Student: The target is the DUF2703 domain-containing protein from Acetoanaerobium.
Target sequence: MFKLIIEWKHLDVDGETCERCSDTGENIVKAINSIESDLDNSNLDIQFIETALNDNEIKESNLILINKIKIEDIIDIKIFDNYCDSCSSLLGKETVCRAVNYNGYSYDEIPIDAIKEAIYKTLGIENKGLKQRSILSNTRTNCSNDSCC
Starting minibinder sequence: QISIINILFRQARIVVRPFLALIGRARRRGRTRIRGTIAAMRLARRFIRIARRRARRASSNSIRIFYFFIKHELRKELRFLRRRLRRLRRRARQ

The predicted pose of the binder on its target:
Amino acid sequence: MFKLIIEWKHLDVDGETCERCSDTGENIVKAINSIESDLDNSNLDIQFIETALNDNEIKESNLILINKIKIEDIIDIKIFDNYCDSCSSLLGKETVCRAVNYNGYSYDEIPIDAIKEAIYKTLGIENKGLKQRSILSNTRTNCSNDSCC
Amino acid sequence: QISIINILFRQARIVVRPFLALIGRARRRGRTRIRGTIAAMRLARRFIRIARRRARRASSNSIRIFYFFIKHELRKELRFLRRRLRRLRRRARQ
């Protein structure tokens, strides 16, 4: 059993978050669904931690940590700040938020492919035995279309 | 085999439907479109607060993931309502 702890940190204003954070949250869901389709999930224990941030913590918004490591410290992406219209609307003041440059393209939300790359790299770094057995079993799989539904 | 994450996602989408319906009803019953949208947003925020509280008290990771999906769906609705409110306020100024 390999443990994967995904923490999503996002601005929270009375239950609401900005568009880029909402889109990052959606991309986390999509990335996890994609990875579980690719791998035998009996070897993965995925834990979600959602961390709601106030306006004093805005610099940490739109952030993913995988096993307590920031995504930018796992894969080659660059973090920069740009104007965030939806954050500015929520907070009632001009606000910049984290954005990413990944493979030469700039994104406000963290793209699915970056999240997937970070997870796969973490799985290869965290447990070489699991990577060896799990991937080979899943690739050999016996994931007949019946069992993958 | 079907992943536990996919099962929890499907369950959350089913469970959240009546809450989305209640939010929609609150929006439509408002005396004005602006007031209805505000009422709907308040209700969505209440549901998010309930889901957050239940997730924090959960002893199971599956329950935490389930409520993450519930909150995700409710946040999508809240974002739609905020865009709607902004649009309605712009039109009222014309």
Every structure and outcome we discuss is a model's prediction, and none has been tested at the bench. The first trial makes two substitutions in the binder's third helix, R75L and L78I. What do the old residues do, and how does the pair fare?

Tutor: In the starting design, Arg75 reaches two places on the target: it hydrogen-bonds to the backbone of Gly15 in a loop and forms a salt bridge with Glu50 on a strand. Leu78 rests against the target's Glu16. With both substitutions, the binder scores far below the starting design, which therefore stays the parent sequence. The model finds no placement it trusts for either new side chain. A likely reason is that leucine has no charge to offer Glu50, but the trial can't separate that from L78I.

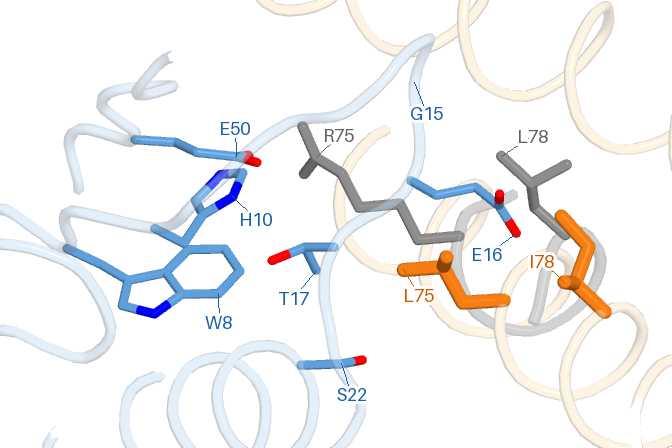
Close-up of R75L and L78I, with the old side chains in gray, the new ones in orange and the target's residues, including Gly15, Glu16 and Glu50, in blue. The close-ups each come from a single predicted structure, whose polar contacts are dashed; some don't hold up in repeat predictions, and the text doesn't count them.

Student: The next trial changes position 75 alone, with R75H. Histidine is still polar and can sometimes carry a positive charge. Is that enough?

Tutor: The residue being replaced is the same Arg75, with its hydrogen bond to the backbone of target Gly15 and its salt bridge to target Glu50. R75H comes out far behind in the prediction, and the parent sequence is unchanged. Again the model can't settle on a pose. Histidine is shorter than arginine and mostly uncharged at neutral pH, so it probably can't replace the pairing with Glu50. Because this is a single substitution, the loss belongs to position 75.

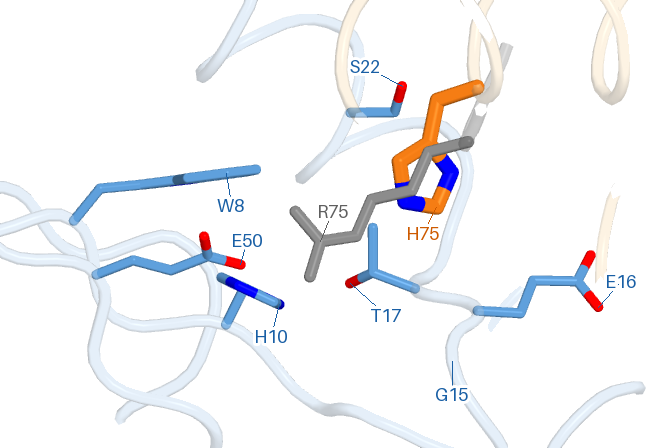
Close-up of R75H, with the target's Gly15, Glu16, Thr17 and Glu50 among the residues drawn.

Student: Now R52Q in the second helix and R86E near the end of the third. Both remove a positive charge. What were those charges doing?

Tutor: Arg52 forms a salt bridge with the target's Asp12. Arg86 only grazes target Asp85 and Ser89. Together the substitutions score above the parent sequence, so both are carried forward. The new contacts don't explain the gain: Gln52 has only a glancing contact with Asp12, and Glu86 has little more than that with Ser89. Elsewhere, binder Arg79 picks up a hydrogen bond to the backbone of target Thr17, while binder Ser3 loses its packing on target Glu36. The trial doesn't show which substitution helps.

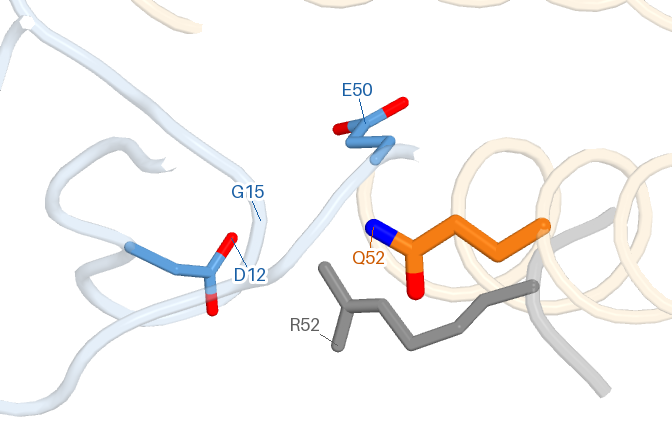
Close-up of R52Q beside the target's Asp12, Gly15 and Glu50.

Student: Next is R45Q, also in the second helix. What does Arg45 touch in the new parent sequence?

Tutor: It lies against Asp14, in a loop of the target. R45Q is expected to enhance affinity, and it joins the parent sequence. Gln45 keeps the packing on Asp14 and adds a hydrogen bond to that residue's backbone. Perhaps a neutral polar side chain is sufficient here, without a full charge. There are small shifts elsewhere too: binder Arg64 now packs on target Ile49, and binder His72 on target Ser22.

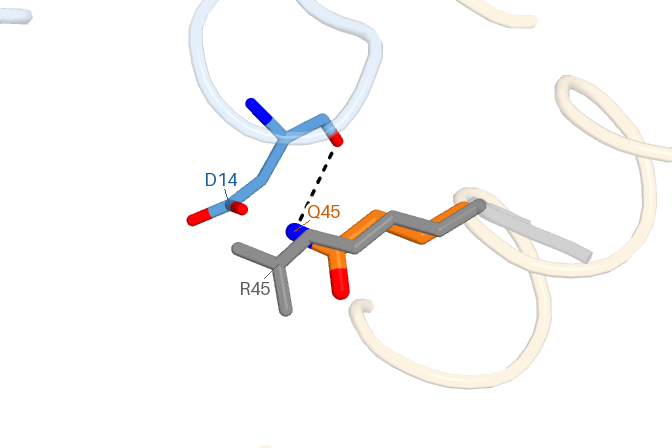
Close-up of R45Q at the target's Asp14.

Student: The following trial pairs F68K with R79Y, both in the third helix. One puts a charge where there was an aromatic ring, and the other does the reverse. What is at stake?

Tutor: Phe68 is buried among many target residues: Trp8 and Phe48 on strands, and Gly25, Glu26 and Val29 on a helix. Arg79 packs on target Glu16 and Glu19 and hydrogen-bonds to the backbone of Thr17. The double substitution scores far below the parent sequence and is dropped. No reliable pose emerges for either residue. Lysine's charge is probably a poor match for the greasy surroundings of Trp8, Val29 and Phe48, though R79Y may share the blame.

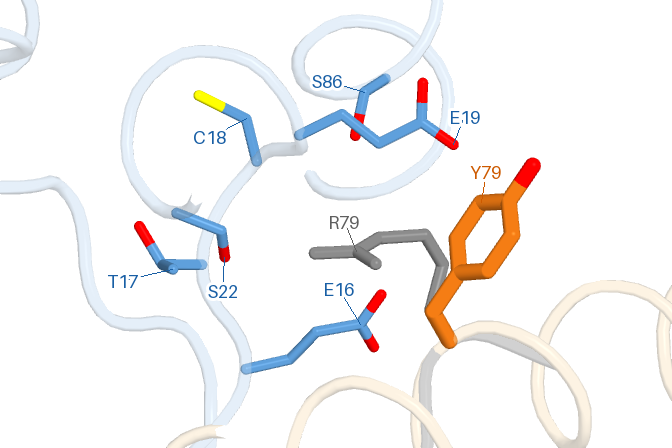
Close-up of R79Y laid onto the earlier design's pose, with the target's Glu16, Thr17 and Glu19 among the residues drawn.

Student: Then come N61L and H72Q, again in the third helix. Asn61 looks well used, so what would leucine give up?

Tutor: Asn61 hydrogen-bonds to the backbone of target Ile46 and Phe48 and packs on Gln47, all on one strand. His72 packs on target Ser22. The pair comes out ahead in the prediction, and both substitutions enter the parent sequence. Leu61 gives up the hydrogen bonds and packs on Ile46 and Gln47 instead. Gln72 keeps its contact with Ser22, hydrogen-bonds to that residue's backbone and also bonds to Glu26. Leucine's greasy side chain plausibly suits Ile46, and glutamine's polarity suits Ser22 and Glu26, but the two effects can't be told apart.

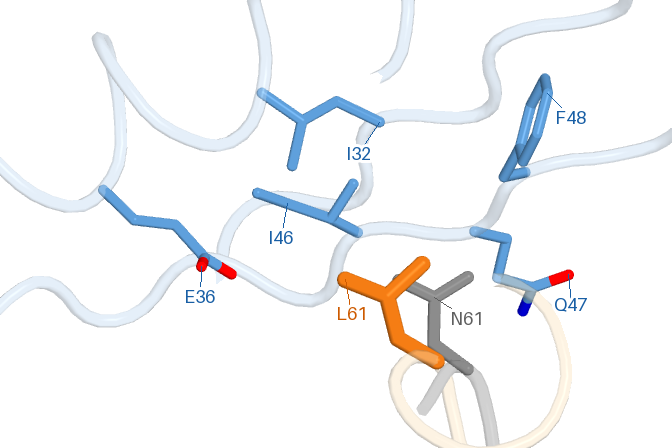
Close-up of N61L, with the target's Ile46, Gln47 and Phe48 among the residues drawn.

Student: Position 61 changes once more in L61K, together with R75M. Methionine is long like arginine but uncharged. What happens?

Tutor: Leu61 packs on target Ile46 and Gln47, while Arg75 still holds the backbone of Gly15 and the charge of Glu50. These substitutions are expected to reduce affinity greatly, and the parent sequence stands. Here the model does give a pose. Lys61 finds a salt bridge with target Glu36, and Met75 packs on Glu16 and Thr17. The likeliest reason for the drop is that Met75, being uncharged, leaves Glu50 without its partner, and the new salt bridge at 61 doesn't make up for it. L61K's own share stays unknown.

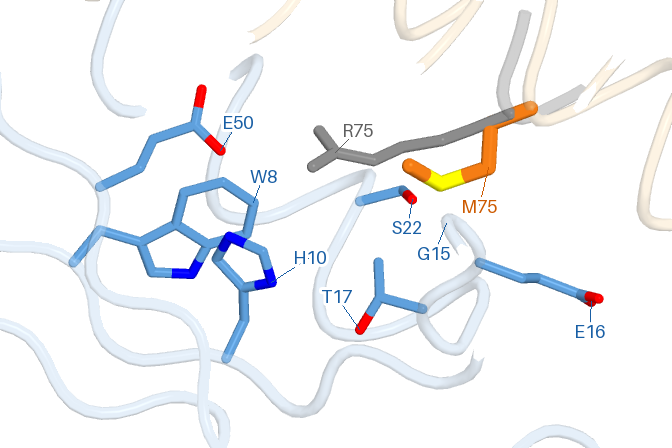
Close-up of R75M, with the target's Gly15, Glu16, Thr17 and Glu50 among the residues drawn.

Student: The next trial combines F69D and R79F. What does Phe69 do, next door to Phe68?

Tutor: Phe69 packs on Val29, on a target helix. Arg79 packs on target Glu16 and Glu19, forms a salt bridge with Glu16 and hydrogen-bonds to the backbone of Thr17. The pair falls far behind the parent sequence and is not kept. Asp69 holds no lasting contact with the target, and Phe79 merely brushes Glu19. An acidic side chain is a poor substitute for a ring against a greasy valine, which may explain much of the loss, but R79F is in the mix as well. Binder Ile5 also loses its packing on Val29.

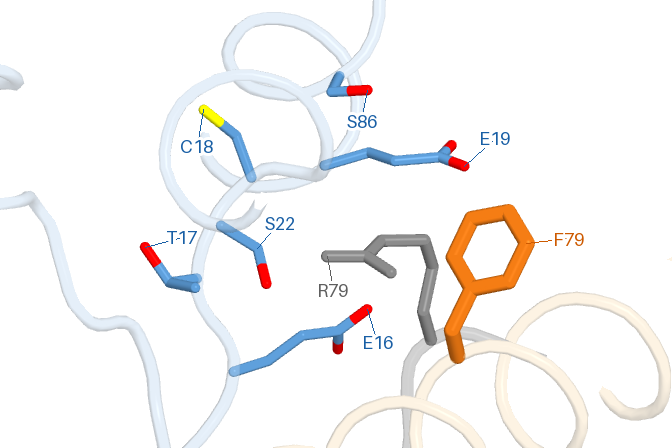
Close-up of R79F, with the target's Glu16, Thr17, Glu19 and Ser22 among the residues drawn.

Student: What about Q72Y with R75T? Threonine can still hydrogen-bond, and tyrosine has a polar end.

Tutor: Gln72 hydrogen-bonds to target Glu26 and to the backbone of Ser22, which it also packs against. Arg75 makes its usual pair of contacts, with Gly15's backbone and Glu50. The double substitution scores far below the parent sequence, which carries on unchanged. The model commits to no pose for either residue. Threonine is short and neutral, so losing the charge opposite Glu50 is a probable cause. Whether Tyr72 does harm of its own can't be read from this trial.

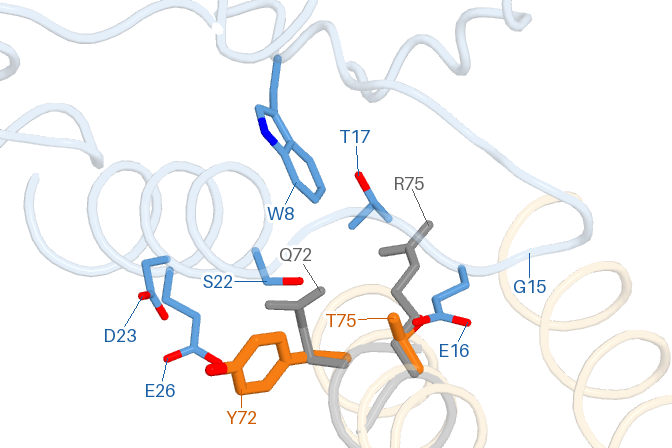
Close-up of Q72Y and R75T laid onto the earlier design's pose, with the target's Gly15, Ser22 and Glu26 among the residues drawn.

Student: I65F and F68Y seem gentler, since both new residues are aromatic. Do they fit against the target?

Tutor: Ile65 packs on target Val29. Phe68 packs on Trp8, Gly25, Glu26, Val29 and Phe48. Despite the mild look of the change, the pair is expected to reduce affinity by a large margin, and it goes no further. Phe65 packs on Val29, Ile32 and Phe48, and Tyr68 keeps most of the old packing while hydrogen-bonding to the backbone of Gly25 and Glu26. What disappears is Gln72's hydrogen bonding to Ser22 and Glu26. That loss may contribute, but the contacts don't account for so large a drop.

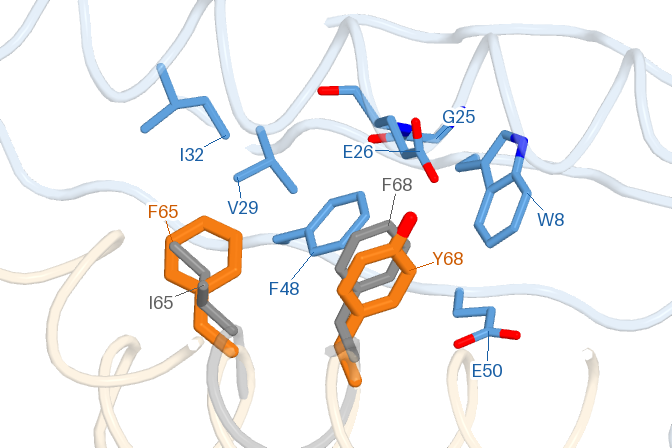
Close-up of I65F and F68Y, with the target's Trp8, Gly25, Val29 and Phe48 among the residues drawn.

Student: Now Q52K in the second helix goes with R75S in the third. Could a new lysine charge offset a lost arginine?

Tutor: Gln52 hardly meets the target, with just a light touch on Glu50. Arg75 has the salt bridge to Glu50 and the hydrogen bond to Gly15's backbone. The combination scores below the parent sequence, a clear loss though not among the largest, and is set aside. Lys52 does form a salt bridge with target Asp12, and Ser75 hydrogen-bonds to the backbone of Thr17. Serine is small and neutral, so it probably can't serve Glu50, and a charge pair at Asp12 doesn't restore the balance.

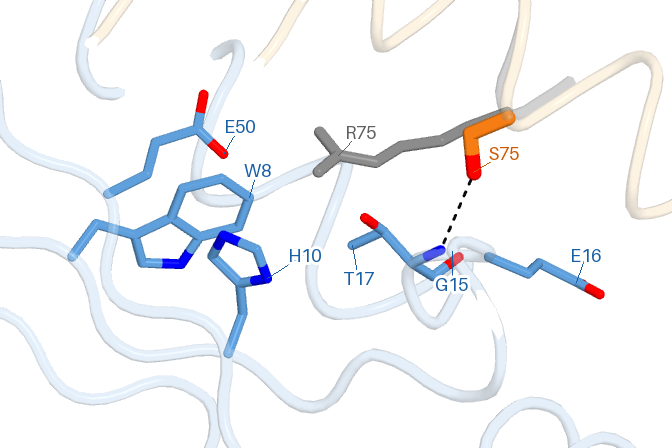
Close-up of R75S, with the target's Gly15, Glu16, Thr17 and Glu50 among the residues drawn.

Student: R79M is tried by itself. Arg79 has a salt bridge too, so is it as important as Arg75?

Tutor: Arg79 packs on target Glu16 and Glu19, pairs its charge with Glu16 and hydrogen-bonds to the backbone of Thr17. Even so, R79M scores level with the parent sequence, which is retained. Met79 keeps only a faint contact with Glu16. The binder's Arg82 also forms a salt bridge with Glu16, which may be why the charge at 79 can be spared.

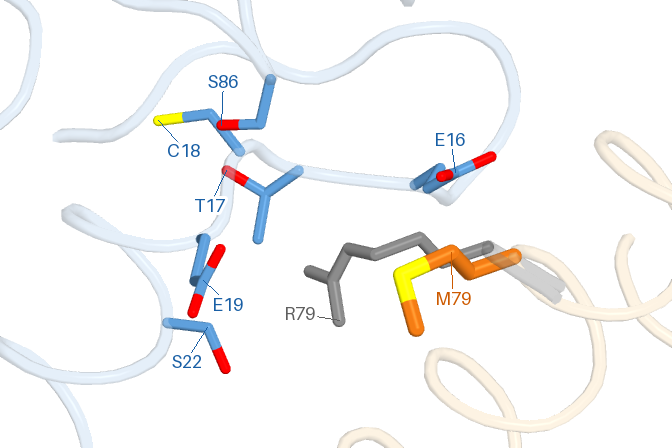
Close-up of R79M, with the target's Glu16, Thr17 and Glu19 among the residues drawn.

Student: The next trial puts an acid at the same position, R79E, and adds R83V one turn along the helix. What surrounds them?

Tutor: Much of the target is acidic here. Arg79 has its contacts with Glu16, Glu19 and Thr17, and Arg83 skims Glu19, Asp85, Ser86 and Ser89. The pair comes out far behind in the prediction, leaving the parent sequence as it is. Neither new residue gets a dependable pose. Glu79 would bring a negative charge towards target glutamates, and like charges repel, so that is a reasonable suspect. R83V removes another positive charge, and its part isn't isolated.

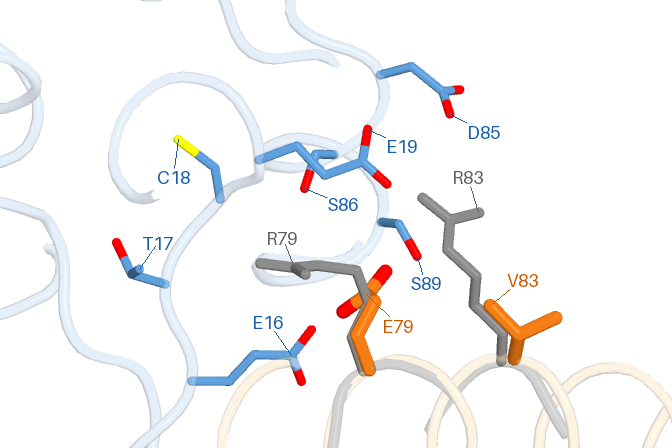
Close-up of R79E and R83V laid onto the earlier design's pose, with the target's Glu16, Glu19, Asp85 and Ser89 among the residues drawn.

Student: Back in the second helix, Q45H. Does histidine suit the loop at Asp14?

Tutor: Gln45 packs on target Asp14 and hydrogen-bonds to its backbone. Q45H makes almost no difference to predicted affinity, so the parent sequence keeps its glutamine. His45 packs on Asp14 and Glu16 and hydrogen-bonds to Glu16, while binder Gln52 gains a hydrogen bond to Asp12. Against that, Leu78 loses its packing on Gly15, and Arg79 its packing and salt bridge with Glu16. These gains and losses may roughly cancel.

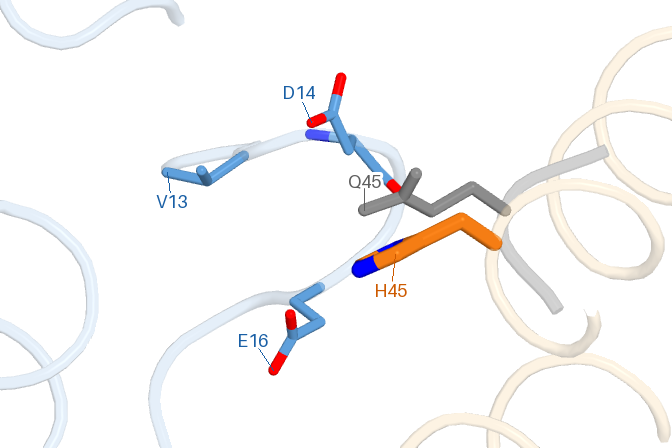
Close-up of Q45H, with the target's Val13, Asp14 and Glu16.

Student: I5G removes a whole side chain from the first helix, and R64Q comes with it in the third. What did Ile5 contribute?

Tutor: Ile5 packs on target Val29 and Asn33, while Arg64 barely reaches Gln47 and Phe48. The two substitutions together leave the score about where it was, and the parent sequence is kept. Gly5 hydrogen-bonds to Asn33 through its own backbone. Gln64 hydrogen-bonds to Gln47 and to the backbone of Phe48. The new polar contacts may make up for the lost greasy packing, or Ile5 may matter little; the trial can't say which.

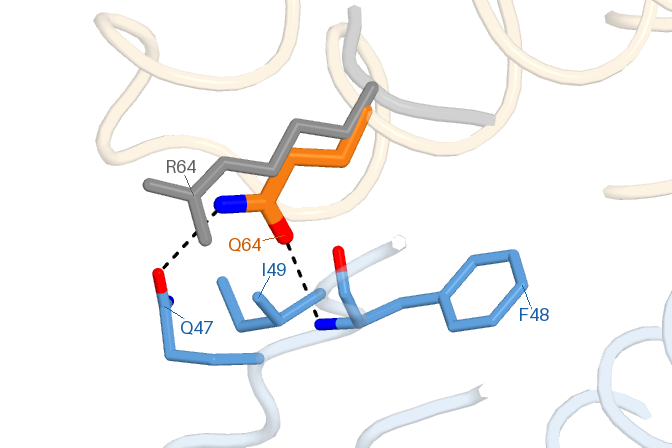
Close-up of R64Q, with the target's Gln47, Phe48 and Ile49.

Student: Q45R restores the arginine that the starting design had at position 45. Does the earlier gain reverse?

Tutor: Gln45 is still packed on target Asp14 and bonded to its backbone. Q45R scores about the same as the parent sequence, and glutamine stays. Arg45 makes the very same contacts as Gln45, which fits the level result. So the advantage of glutamine seen earlier is not a fixed rule; it may depend on the rest of the sequence, which has since changed at 61 and 72.

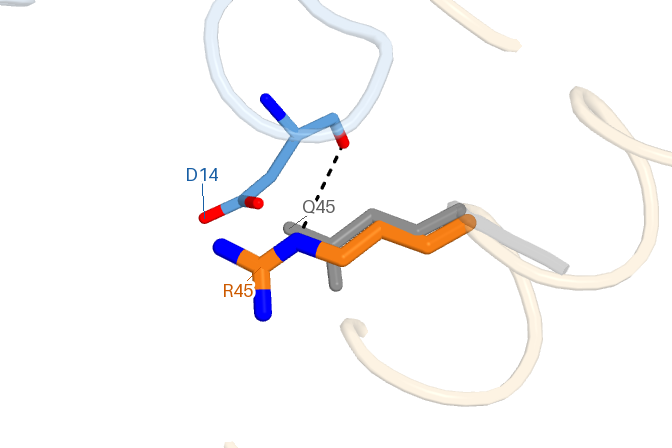
Close-up of Q45R at the target's Asp14.

Student: I5L is now paired with L61N, which returns position 61 to asparagine. Which way does this go?

Tutor: Ile5 packs on target Val29 and Asn33, and Leu61 on Ile46 and Gln47. The pair is expected to reduce affinity, plainly but not drastically, so it is left out of the parent sequence. Leu5 shifts to Ile32 and Asn33. Asn61 regains its hydrogen bonds to the backbone of Ile46 and Phe48 and packs on Gln47, yet the score still falls. That agrees with leucine being the better match for Ile46, although I5L could also be responsible.

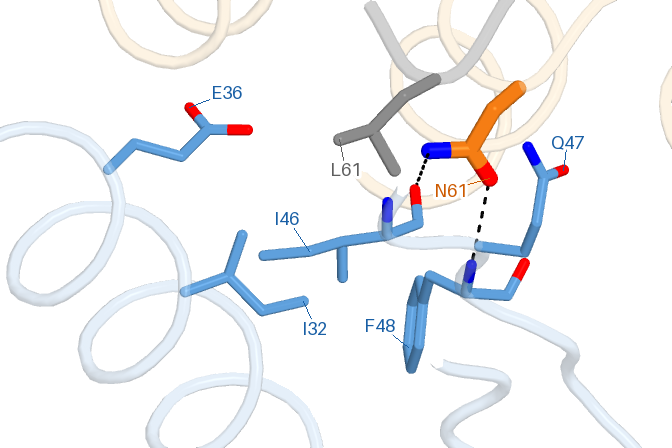
Close-up of L61N, with the target's Ile46, Gln47 and Phe48 among the residues drawn.

Student: And I48M with R56V, both in the second helix?

Tutor: Ile48 packs on target Gly15, and Arg56 has no lasting contact with the target. The pair scores level with the parent sequence, which stays as it is. Met48 still packs on Gly15, one greasy side chain standing in for another, and Val56 is as detached as Arg56 was. Interestingly, Arg75 loses its hydrogen bond to Gly15's backbone here without a visible penalty, which hints that its charge pairing with Glu50 matters more.

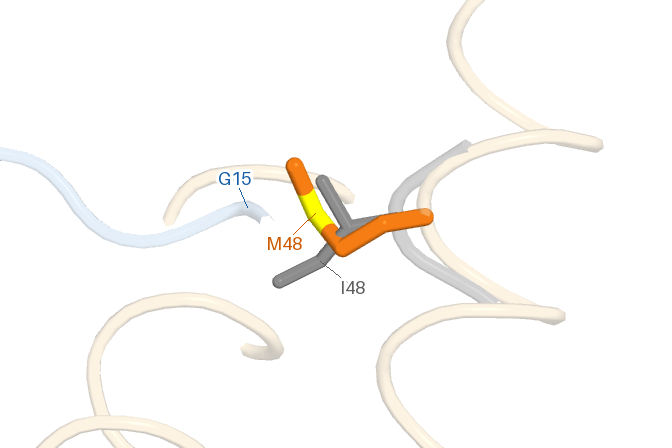
Close-up of I48M at the target's Gly15.

Student: That was the last trial. Which design is the overall best?

Tutor: It is the parent sequence as it has stood since N61L and H72Q. It differs from the starting design by R45Q, R52Q, N61L, H72Q and R86E, and it scores far above it.
Final binder sequence: QISIINILFRQARIVVRPFLALIGRARRRGRTRIRGTIAAMRLAQRFIRIAQRRARRASSLSIRIFYFFIKQELRKELRFLRRRLERLRRRARQ

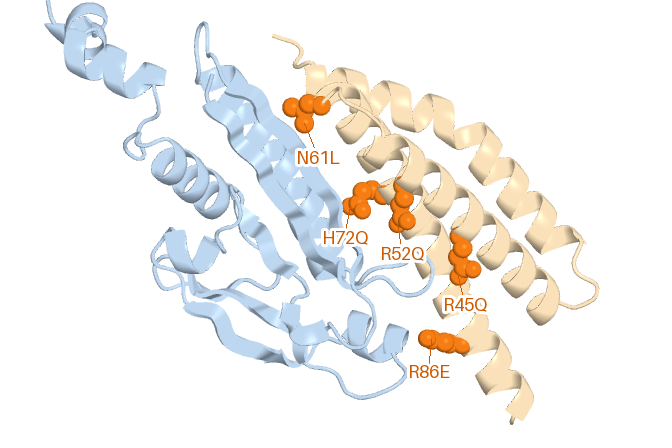
The whole final complex, with the target in pale blue, the binder in pale orange and the side chains that differ from the start as orange spheres.

Student: So what does this target want from a binder?

Tutor: The predictions favor a third helix that does most of the work. Its firmest requirement is arginine at 75, facing the target's Glu50: histidine alone fails badly there, and leucine, methionine, threonine and serine all lose in company with other substitutions. Keep a long, positively charged side chain.

Beside it, the target's Trp8, Val29 and Phe48 form a greasy patch that favors phenylalanine at 68 and 69 and isoleucine at 65. Lysine or tyrosine at 68 and aspartate at 69 all appear in large losses, though never alone. At 61, leucine against Ile46 looks better than asparagine, and at 72, glutamine suits Ser22 and Glu26; both readings rest on paired substitutions.

Around the target's Glu16 and Glu19, avoid adding acids. Position 79 tolerates methionine, so its arginine seems dispensable, but glutamate there belongs to a large loss. Arg82 and Lys71 also pair with target acids, at Glu16 and Glu50, and are sensible to keep, though neither is tested.

The second helix is more forgiving. Position 45 needs something polar near Asp14, and glutamine, histidine and arginine score alike in the latest parent sequence. Position 48 appears content with a greasy residue against Gly15. Extra salt bridges at the edge, such as lysine at 52 or 61, don't rescue a binder that has lost Arg75.